Biochemist: A phenylalanine near the target's C-terminus lies against two of the binder's helices at once. The target is a Spy/CpxP family protein refolding chaperone from a Leptospiraceae bacterium, and the design is a 72-residue minibinder.

Target sequence: MKKLFKILGVGTLTLILVNFLNCHRGGKNFEDRVNYISKKLESHLDLDDSQKPKMEKIKNEIIAKHKELKAKQNPEAKKEFIAMVRSDKMDKDKLKTIHENRKKSKEEMGNFIMDKMVEFHAILKPEQRNKLADKMEKFMNRHHGID

Starting binder: SDDDDAFIVLFIAFAFNNPDILIYALPEYIEDSEDDDDDDDGDSLDLLIQIAYLYAEAFGDDELLEYVESLV

The two are predicted to dock like this:
């Protein structure tokens, strides 16, 4: 049994799970998360008035790209795969298409995100880059073990 | 932990296109928040959870999404 279930109790956990699954997915989406995380990042790095509009542009492009890629998804893909499993013959070309579509979508988002990381880095001042690098070094030292 | 850790995890996960650092960090920060009465650890955990959801949603990673939901 997971420690989280022990802490919350079985009856309370059931009500929490039902409410969280319904409210969490219904009340917060990808756009809301990007907005939340970007606001926290702006505050954490003390972005100035010239940097904030550039960050806003990056944020909006990420939201738009996710919407574009989601619109390209075949909503019947899982149902089509199950139908192929039930059939008398499994078609290798159809399997390949399913895998290639997933791979293509993930690669497109990955390449897009790398472009945005380059743009984000360019927005930062030298002292902000150094502050971020110092924090990253401290993080890696804590999680690398002794030294 | 502070918000720096959550943002470092964000950069690593997205830079390497790999959720392993999220999978590694989440249980550690949950355990720390259980032992600590300070609200600061709770804020960093919330941010890390949102970053994990963001990653799973960005890449359509249903396995990671299910993992994150199992921890919260």
């Amino acid at each position: 049994m997971k420690k989280l279930f022990k802490i919350l109790g079985v009856g309370t956990l059931t009500l929490i799970l039902v409410n969280f699954l319904n409210c969490h997915r219904g009340g917060k989406n990808f756009e809301d998360r990007v907005n939340y995380i970007s606001k926290k990042l702006e505050s954490h790095l003390d972005l100035d008035d010239s940097q904030k509009p550039k960050m806003e542009k990056i944020k909006n492009e990420i939201i738009a790209k996710h919407k574009e890629l989601k619109a390209k998804q075949n909503p019947e893909a899982k149902k089509e795969f199950i139908a192929m499993v039930r059939s008398d013959k499994m078609d290798k070309d159809k399997l390949k298409t399913i895998h290639e579509n997933r791979k293509k979508s993930k690669e497109e988002m990955g390449n897009f995100i790398m472009d945005k990381m380059v743009e984000f880095h360019a927005i930062l001042k030298p002292e902000q880059r150094n502050k971020l690098a110092d924090k990253m070094e401290k993080f890696m030292n804590r999680h690398h073990g002794i030294d | 932990s502070d918000d720096d850790d959550a943002f470092i995890v964000l950069f690593i996960a997205f830079a390497f296109n790999n959720p392993d650092i999220l999978i590694y960090a989440l249980p550690e920060y949950i355990e720390d928040s259980e032992d600590d009465d300070d609200d600061d650890d709770g804020d960093s955990l919330d941010l890390l959870i949102q970053i994990a959801y963001l990653y799973a949603e960005a890449f359509g990673d249903d396995e990671l999404l299910e993992y994150v939901e199992s921890l919260v």

What surrounds that residue?

Structural biologist: Target Phe139 meets binder Asp5, Ile8, Val9 and Ile12 in helix 1 and Ile21 in helix 2. Binder helix 3 covers target Phe30, Arg33 and Ile37. All structures and outcomes here are computed, not measured. Each variant is compared with the template, the best design so far, and mutations always refer to the binder.

Biochemist: What does I21E/E57N do?

Structural biologist: Predicted affinity falls sharply. Binder Ile21 touches target Phe139 in the template, while Glu57 forms a salt bridge with target Arg33. The variant has no reliable pose, so I can only infer that a charge suits the aromatic patch poorly, or that losing the acid matters.

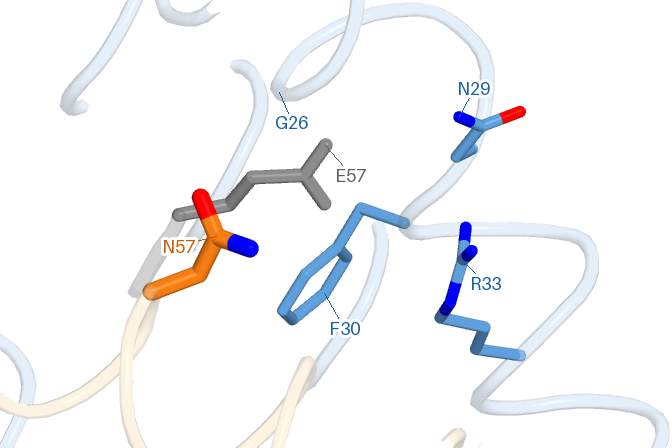
E57N near target Phe30 and Arg33, with the old side chain gray, the new one orange and target residues blue. Here and below, any dashes link polar atoms that lie close in one sampled model; only those that persist from model to model count as bonds in the text.

Biochemist: And I51V/L54F, in helix 3?

Structural biologist: It is a much poorer predicted binder. Both positions still touch target Ile37, and the ring also reaches Arg33, Val34 and Ile62. However, binder Ala15 loses target Met117 and Ala58 loses target Phe30, so the ring may push its neighbours away.

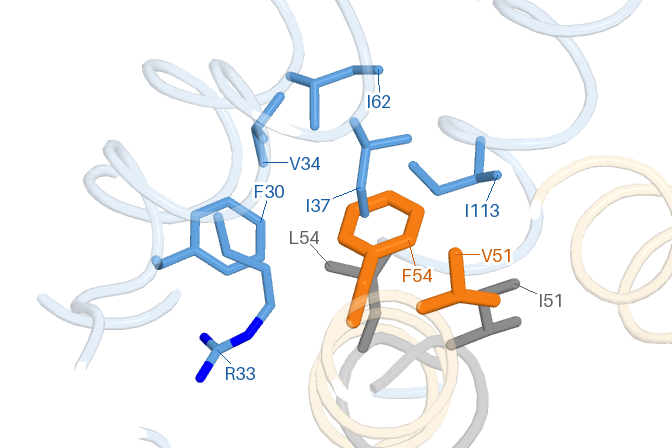
I51V/L54F beside target Phe30, Val34, Ile37 and Ile62.

Biochemist: What about D3E/L54M?

Structural biologist: Predicted affinity rises, and this becomes the template. In helix 1, the longer Glu3 hydrogen-bonds to target His44, which aspartate only grazes. Flexible Met54 keeps target Phe30 and Ile37 and adds Val34. Either mutation could be responsible.

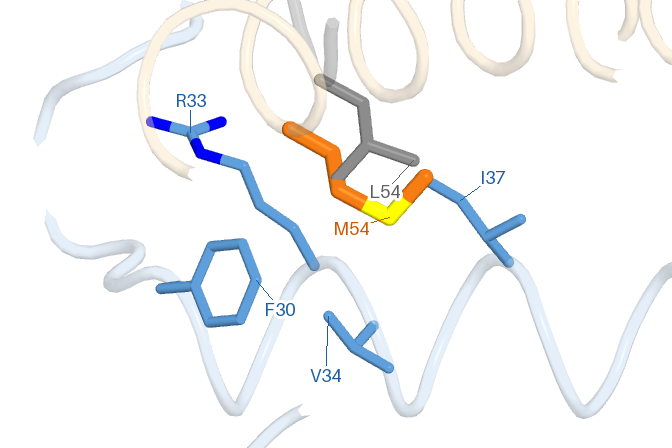
L54M among target Phe30, Arg33, Val34 and Ile37.

Biochemist: How does I8W/F11Y fare?

Structural biologist: It is predicted to bind far more weakly, with no dependable pose. Binder Ile8 normally sits against target Lys135, Met136 and Phe139, and Phe11 against target Phe120 and Leu132. This largely nonpolar surface may not accommodate a bulky indole or an added hydroxyl.

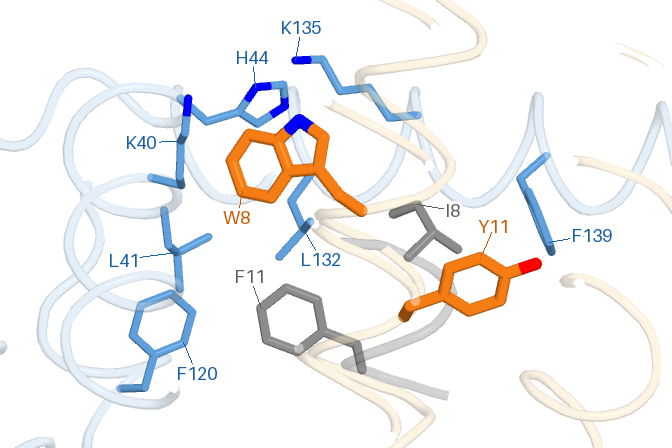
I8W/F11Y laid onto the template's pose, near target Phe120, Leu132 and Phe139.

Biochemist: And E3L/A58Q/L65F?

Structural biologist: The combination is predicted to be strongly deleterious. Leu3 cannot keep the hydrogen bond to target His44, and Gln58 puts a polar amide against target Phe30 and Met109. Those costs may outweigh the contact that Phe65, in helix 4, makes with target Arg25.

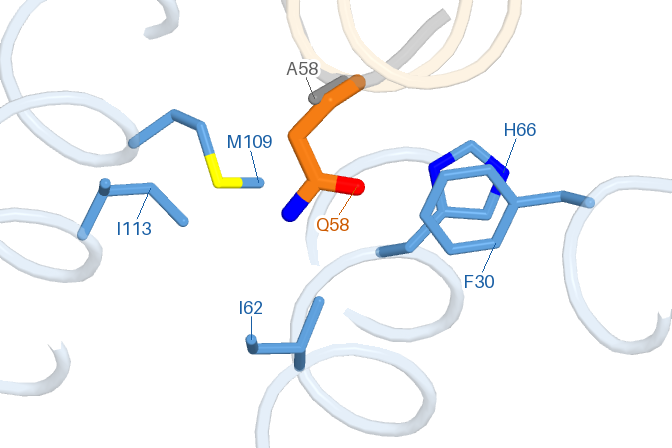
A58Q near target Phe30, Ile62 and Met109.

Biochemist: What happens with I8F/I21R/I51F?

Structural biologist: Predicted affinity drops steeply, and the binder cannot be placed with confidence. Its Ile8 and Ile21 both touch target Phe139 in the template, and Ile51 touches target Ile37. Rings and a charge presumably fit these patches less well than compact aliphatic side chains.

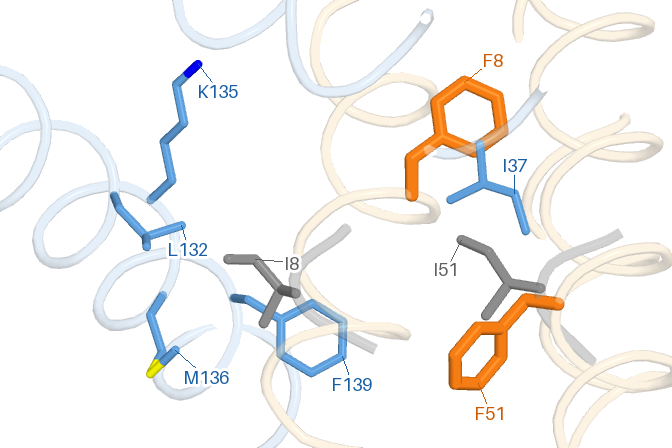
I8F and I51F overlaid on the template's pose, with target Ile37, Met136 and Phe139.

Biochemist: And F14I/E31Q/F59M?

Structural biologist: This is predicted to weaken binding greatly. Ile14 keeps target Ile113 and adds Met117, but the pose shifts and binder Ala15 loses Met117. Met59 retains target Gly110 without the ring's contact with Met109. Binder position 31 makes no lasting contact either way.

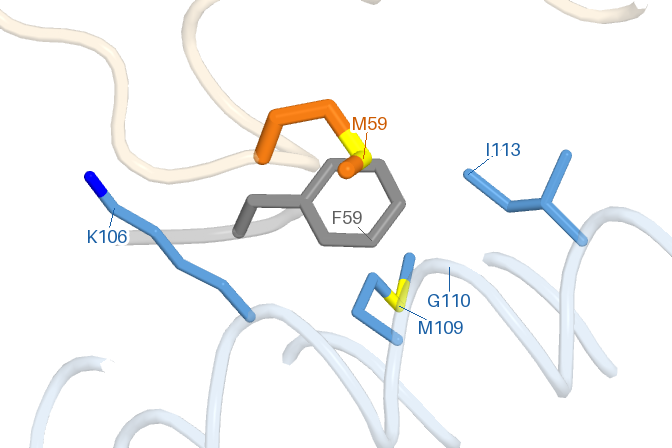
F59M beside target Met109, Gly110 and Ile113.

Biochemist: What does F7L/D46E give?

Structural biologist: A better predicted binder, so both mutations are carried forward. Leu7 covers target Lys40, Leu41 and His44 as phenylalanine does. Position 46 trades a hydrogen bond to target Tyr36 for a salt bridge with Lys28, and binder Glu3 now pairs with target Lys40. Better charge pairing may explain the gain.

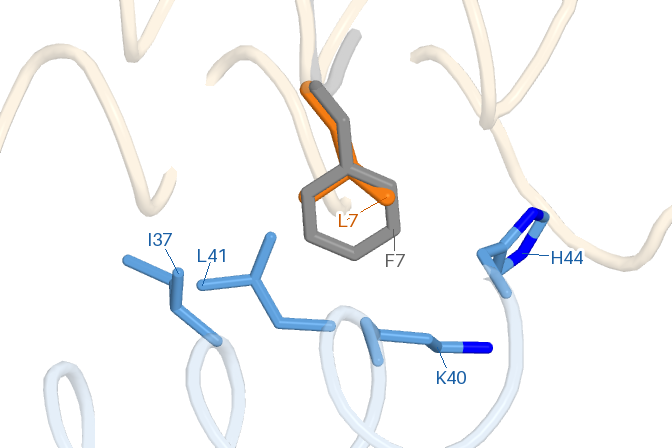
F7L against target Lys40, Leu41 and His44.

Biochemist: How about E57D/G60M?

Structural biologist: It is predicted to be neutral, and the template stays. Asp57 exchanges the salt bridge to target Arg33 for one to Lys70. Met60, in a loop, lies along target Arg102 and Lys106, which glycine hardly reaches. Binder Phe11 gains target Met117 but loses Leu41, so gains and losses may cancel.

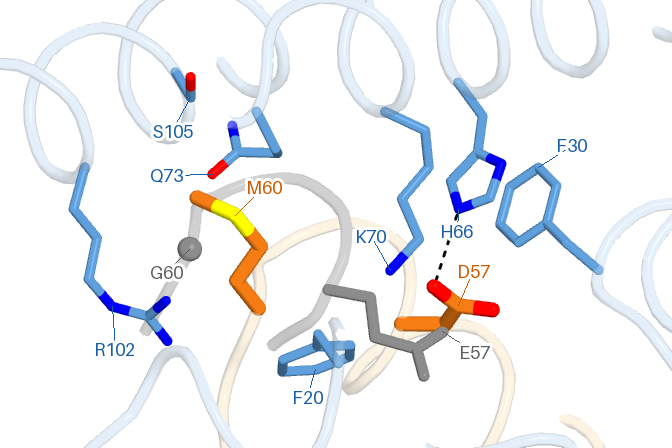
E57D/G60M with target Phe30, His66, Lys70 and Arg102.

Biochemist: And E57N/F59V?

Structural biologist: Predicted binding is far weaker, with no trustworthy pose. Asparagine removes the charge facing target Arg33, and valine replaces the ring over target Met109 and Gly110. E57N again comes with another mutation, so its own cost is uncertain.

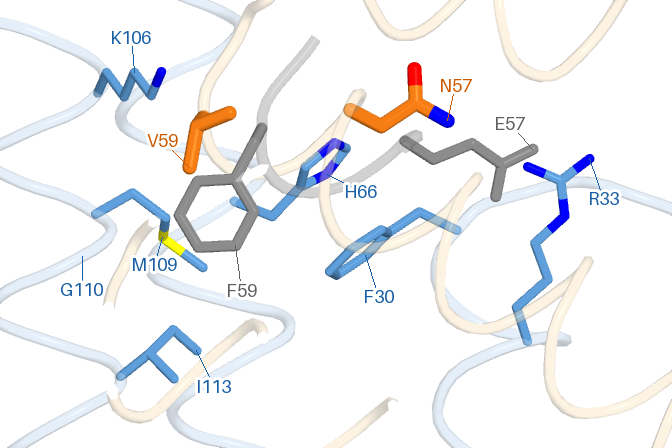
E57N/F59V near target Phe30, Arg33, Met109 and Gly110.

Biochemist: What comes of I8F/F14Y/E57R?

Structural biologist: Predicted affinity falls a long way, and no clear pose emerges. Judging from the template, Arg57 could repel target Arg33, Phe8 could crowd target Met136 and Phe139, and Tyr14 could bring a hydroxyl against target Ile113.

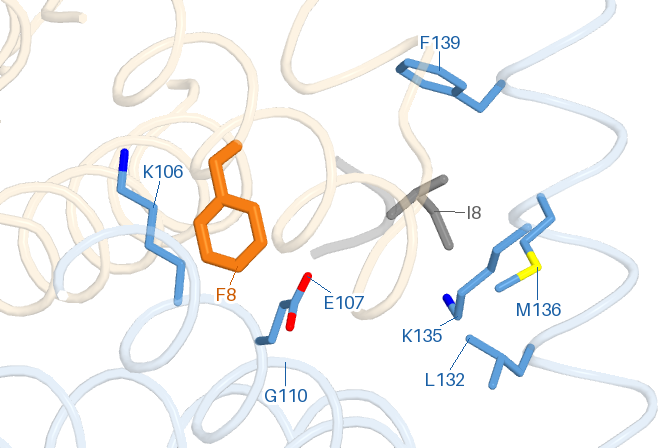
I8F placed on the template's pose, beside target Lys135, Met136 and Phe139.

Biochemist: And D5M/Q50W?

Structural biologist: This too is a much poorer predicted binder, lacking a settled pose. In the template, Asp5 pairs with target Arg142 and Gln50 hydrogen-bonds to target Arg33. Neither replacement offers arginine a side-chain oxygen, which may be the problem.

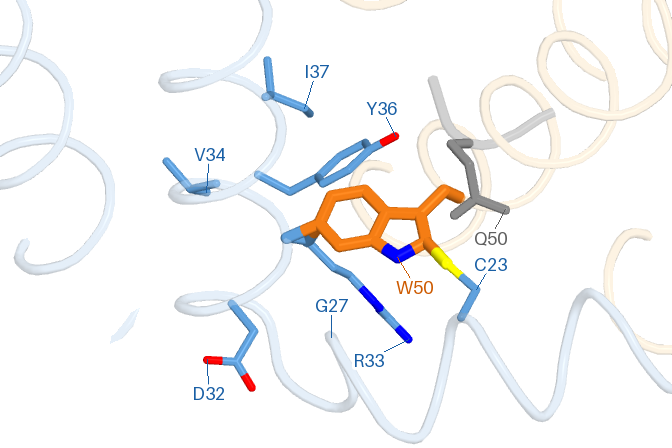
Q50W near target Arg33, Tyr36 and Ile37.

Biochemist: What about A58L/G60M/L65A?

Structural biologist: It is predicted to bind more tightly and becomes the template. Leu58 offers target Phe30 and Met109 more nonpolar surface than alanine. Met60 rests against target Gln73, Arg102, Ser105 and Lys106, with a backbone hydrogen bond to Arg102, while Ala65 still touches target Arg25. G60M also appears in a neutral variant, so I cannot credit it alone.

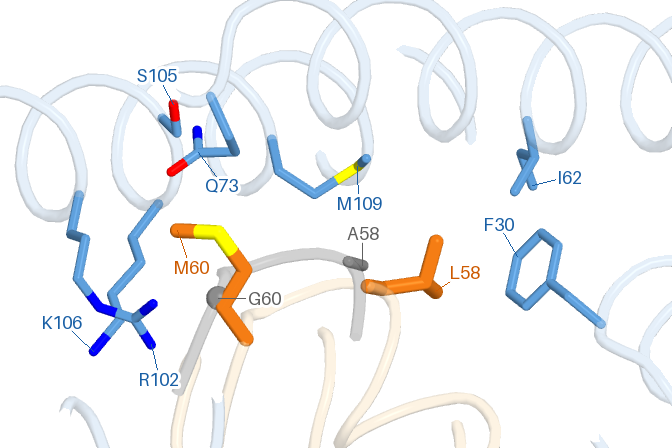
A58L and G60M among target Phe30, Gln73, Arg102 and Met109.

Biochemist: How does L7G/M60V compare?

Structural biologist: It is predicted to be highly deleterious, and its pose is uncertain. Glycine removes the side chain covering target Lys40, Leu41 and His44 and may loosen helix 1. Valine probably lacks methionine's reach toward target Gln73 and Arg102.

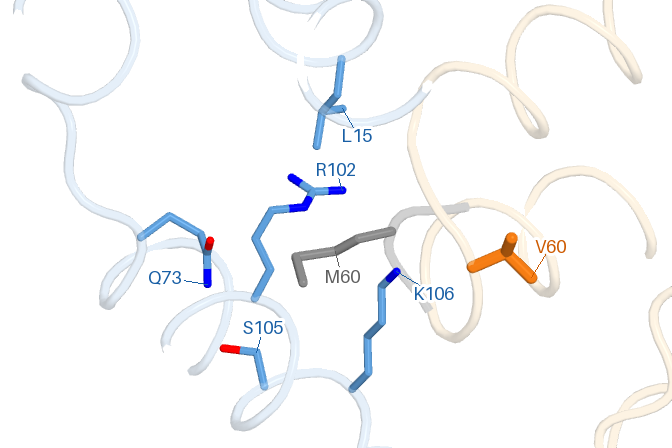
M60V laid onto the template's pose, near target Gln73, Arg102 and Lys106.

Biochemist: And D5L/L58W?

Structural biologist: Predicted affinity falls markedly. Trp58 reaches further across the target, adding Ile62, His66 and Phe112 among others. Yet Leu5 gives up the salt bridge to target Arg142, Glu3 loses its hydrogen bond to target His44, and Val9 leaves target Phe139. The indole may gain its contacts at helix 1's expense, or the missing acid may be to blame.

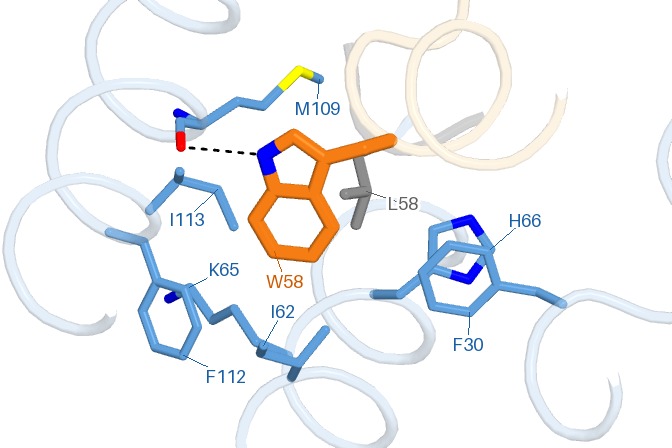
L58W among target Phe30, Ile62, His66, Met109 and Phe112.

Biochemist: What does Q50N/E66A do?

Structural biologist: Predicted affinity is essentially unchanged, so neither is kept. Asn50 preserves the hydrogen bond to target Arg33, though not the one to Gly26. Ala66 loses the salt bridge to target Arg25. Binder Glu57 also swaps its Arg33 bridge for a hydrogen bond to target His66, suggesting that neither bridge is indispensable.

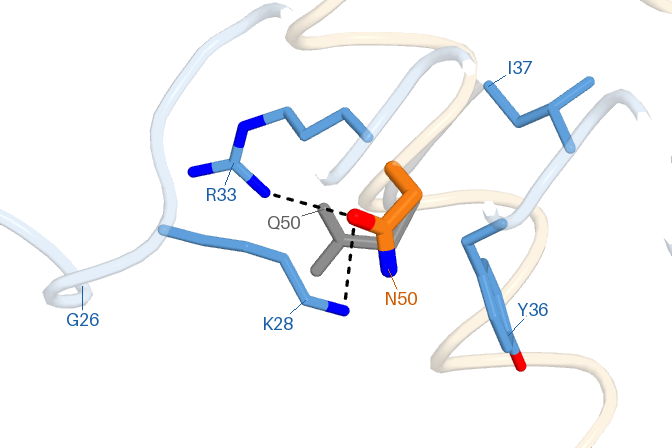
Q50N beside target Gly26, Arg33, Tyr36 and Ile37.

Biochemist: And E28R/E66M?

Structural biologist: It is predicted to be neutral, leaving the template in place. Glu28 only brushes target His143, and neither new residue holds a steady contact. The bridge from Glu66 to target Arg25 again seems expendable.

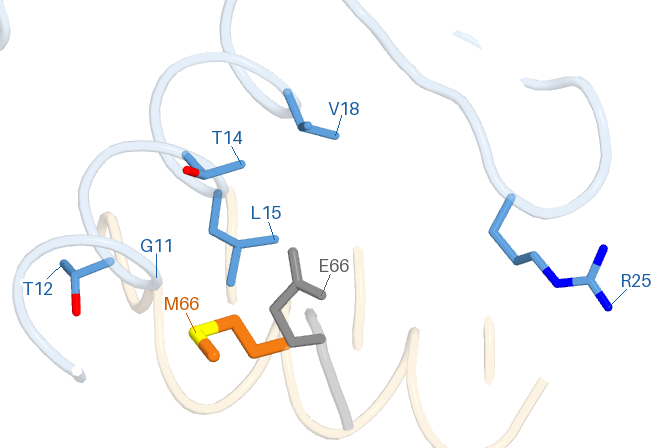
E66M near target Leu15, Val18 and Arg25.

Biochemist: Which design comes out best overall?

Structural biologist: The one carrying D3E/F7L/D46E/L54M/A58L/G60M/L65A. It is a far better predicted binder than the start, with a confidently modelled interface.

Its sequence: SDEDDALIVLFIAFAFNNPDILIYALPEYIEDSEDDDDDDDGDSLELLIQIAYMYAELFMDDELAEYVESLV

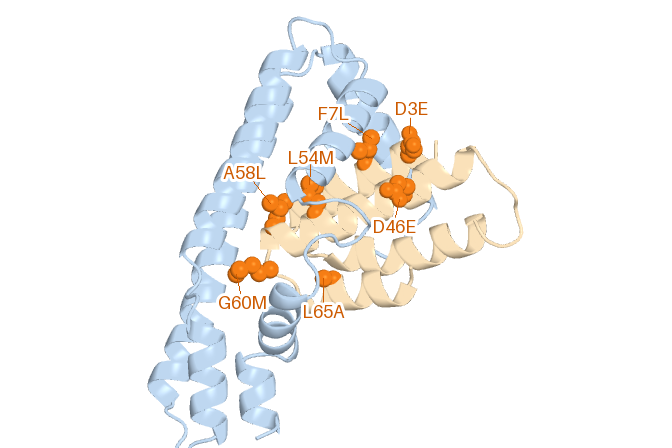
The final complex, with the target pale blue, the binder pale orange and side chains that differ from the start as orange spheres.

Biochemist: So what does this target want from a binder?

Structural biologist: The predictions favor a nonpolar core edged with acids, although no mutation appears alone, so each preference is an inference. In helix 1, that means leucine at 7 against target Leu41, isoleucines at 8 and 12 against target Phe139, and phenylalanines at 11 and 14 over target Ile113, Met117 and Phe120. Binder Ile21 helps cover Phe139. Around helix 3, they favor Ile51, flexible Met54, medium-sized Leu58 and aromatic Phe59 across target Phe30, Ile37 and Met109, with Met60 reaching target Arg102.

At the rim, they favor Glu3 facing target Lys40 and His44, Asp5 facing target Arg142, an amide at 50 for target Arg33, and an acid at 57. Binder positions 28 and 66 look tolerant. The predictions argue against large rings at 8, 50, 51, 54 and 58, polar groups on the nonpolar face, and cutting back the side chains at 7, 59 and 60. A bigger residue can touch more of this target and still belong to a weaker predicted binder.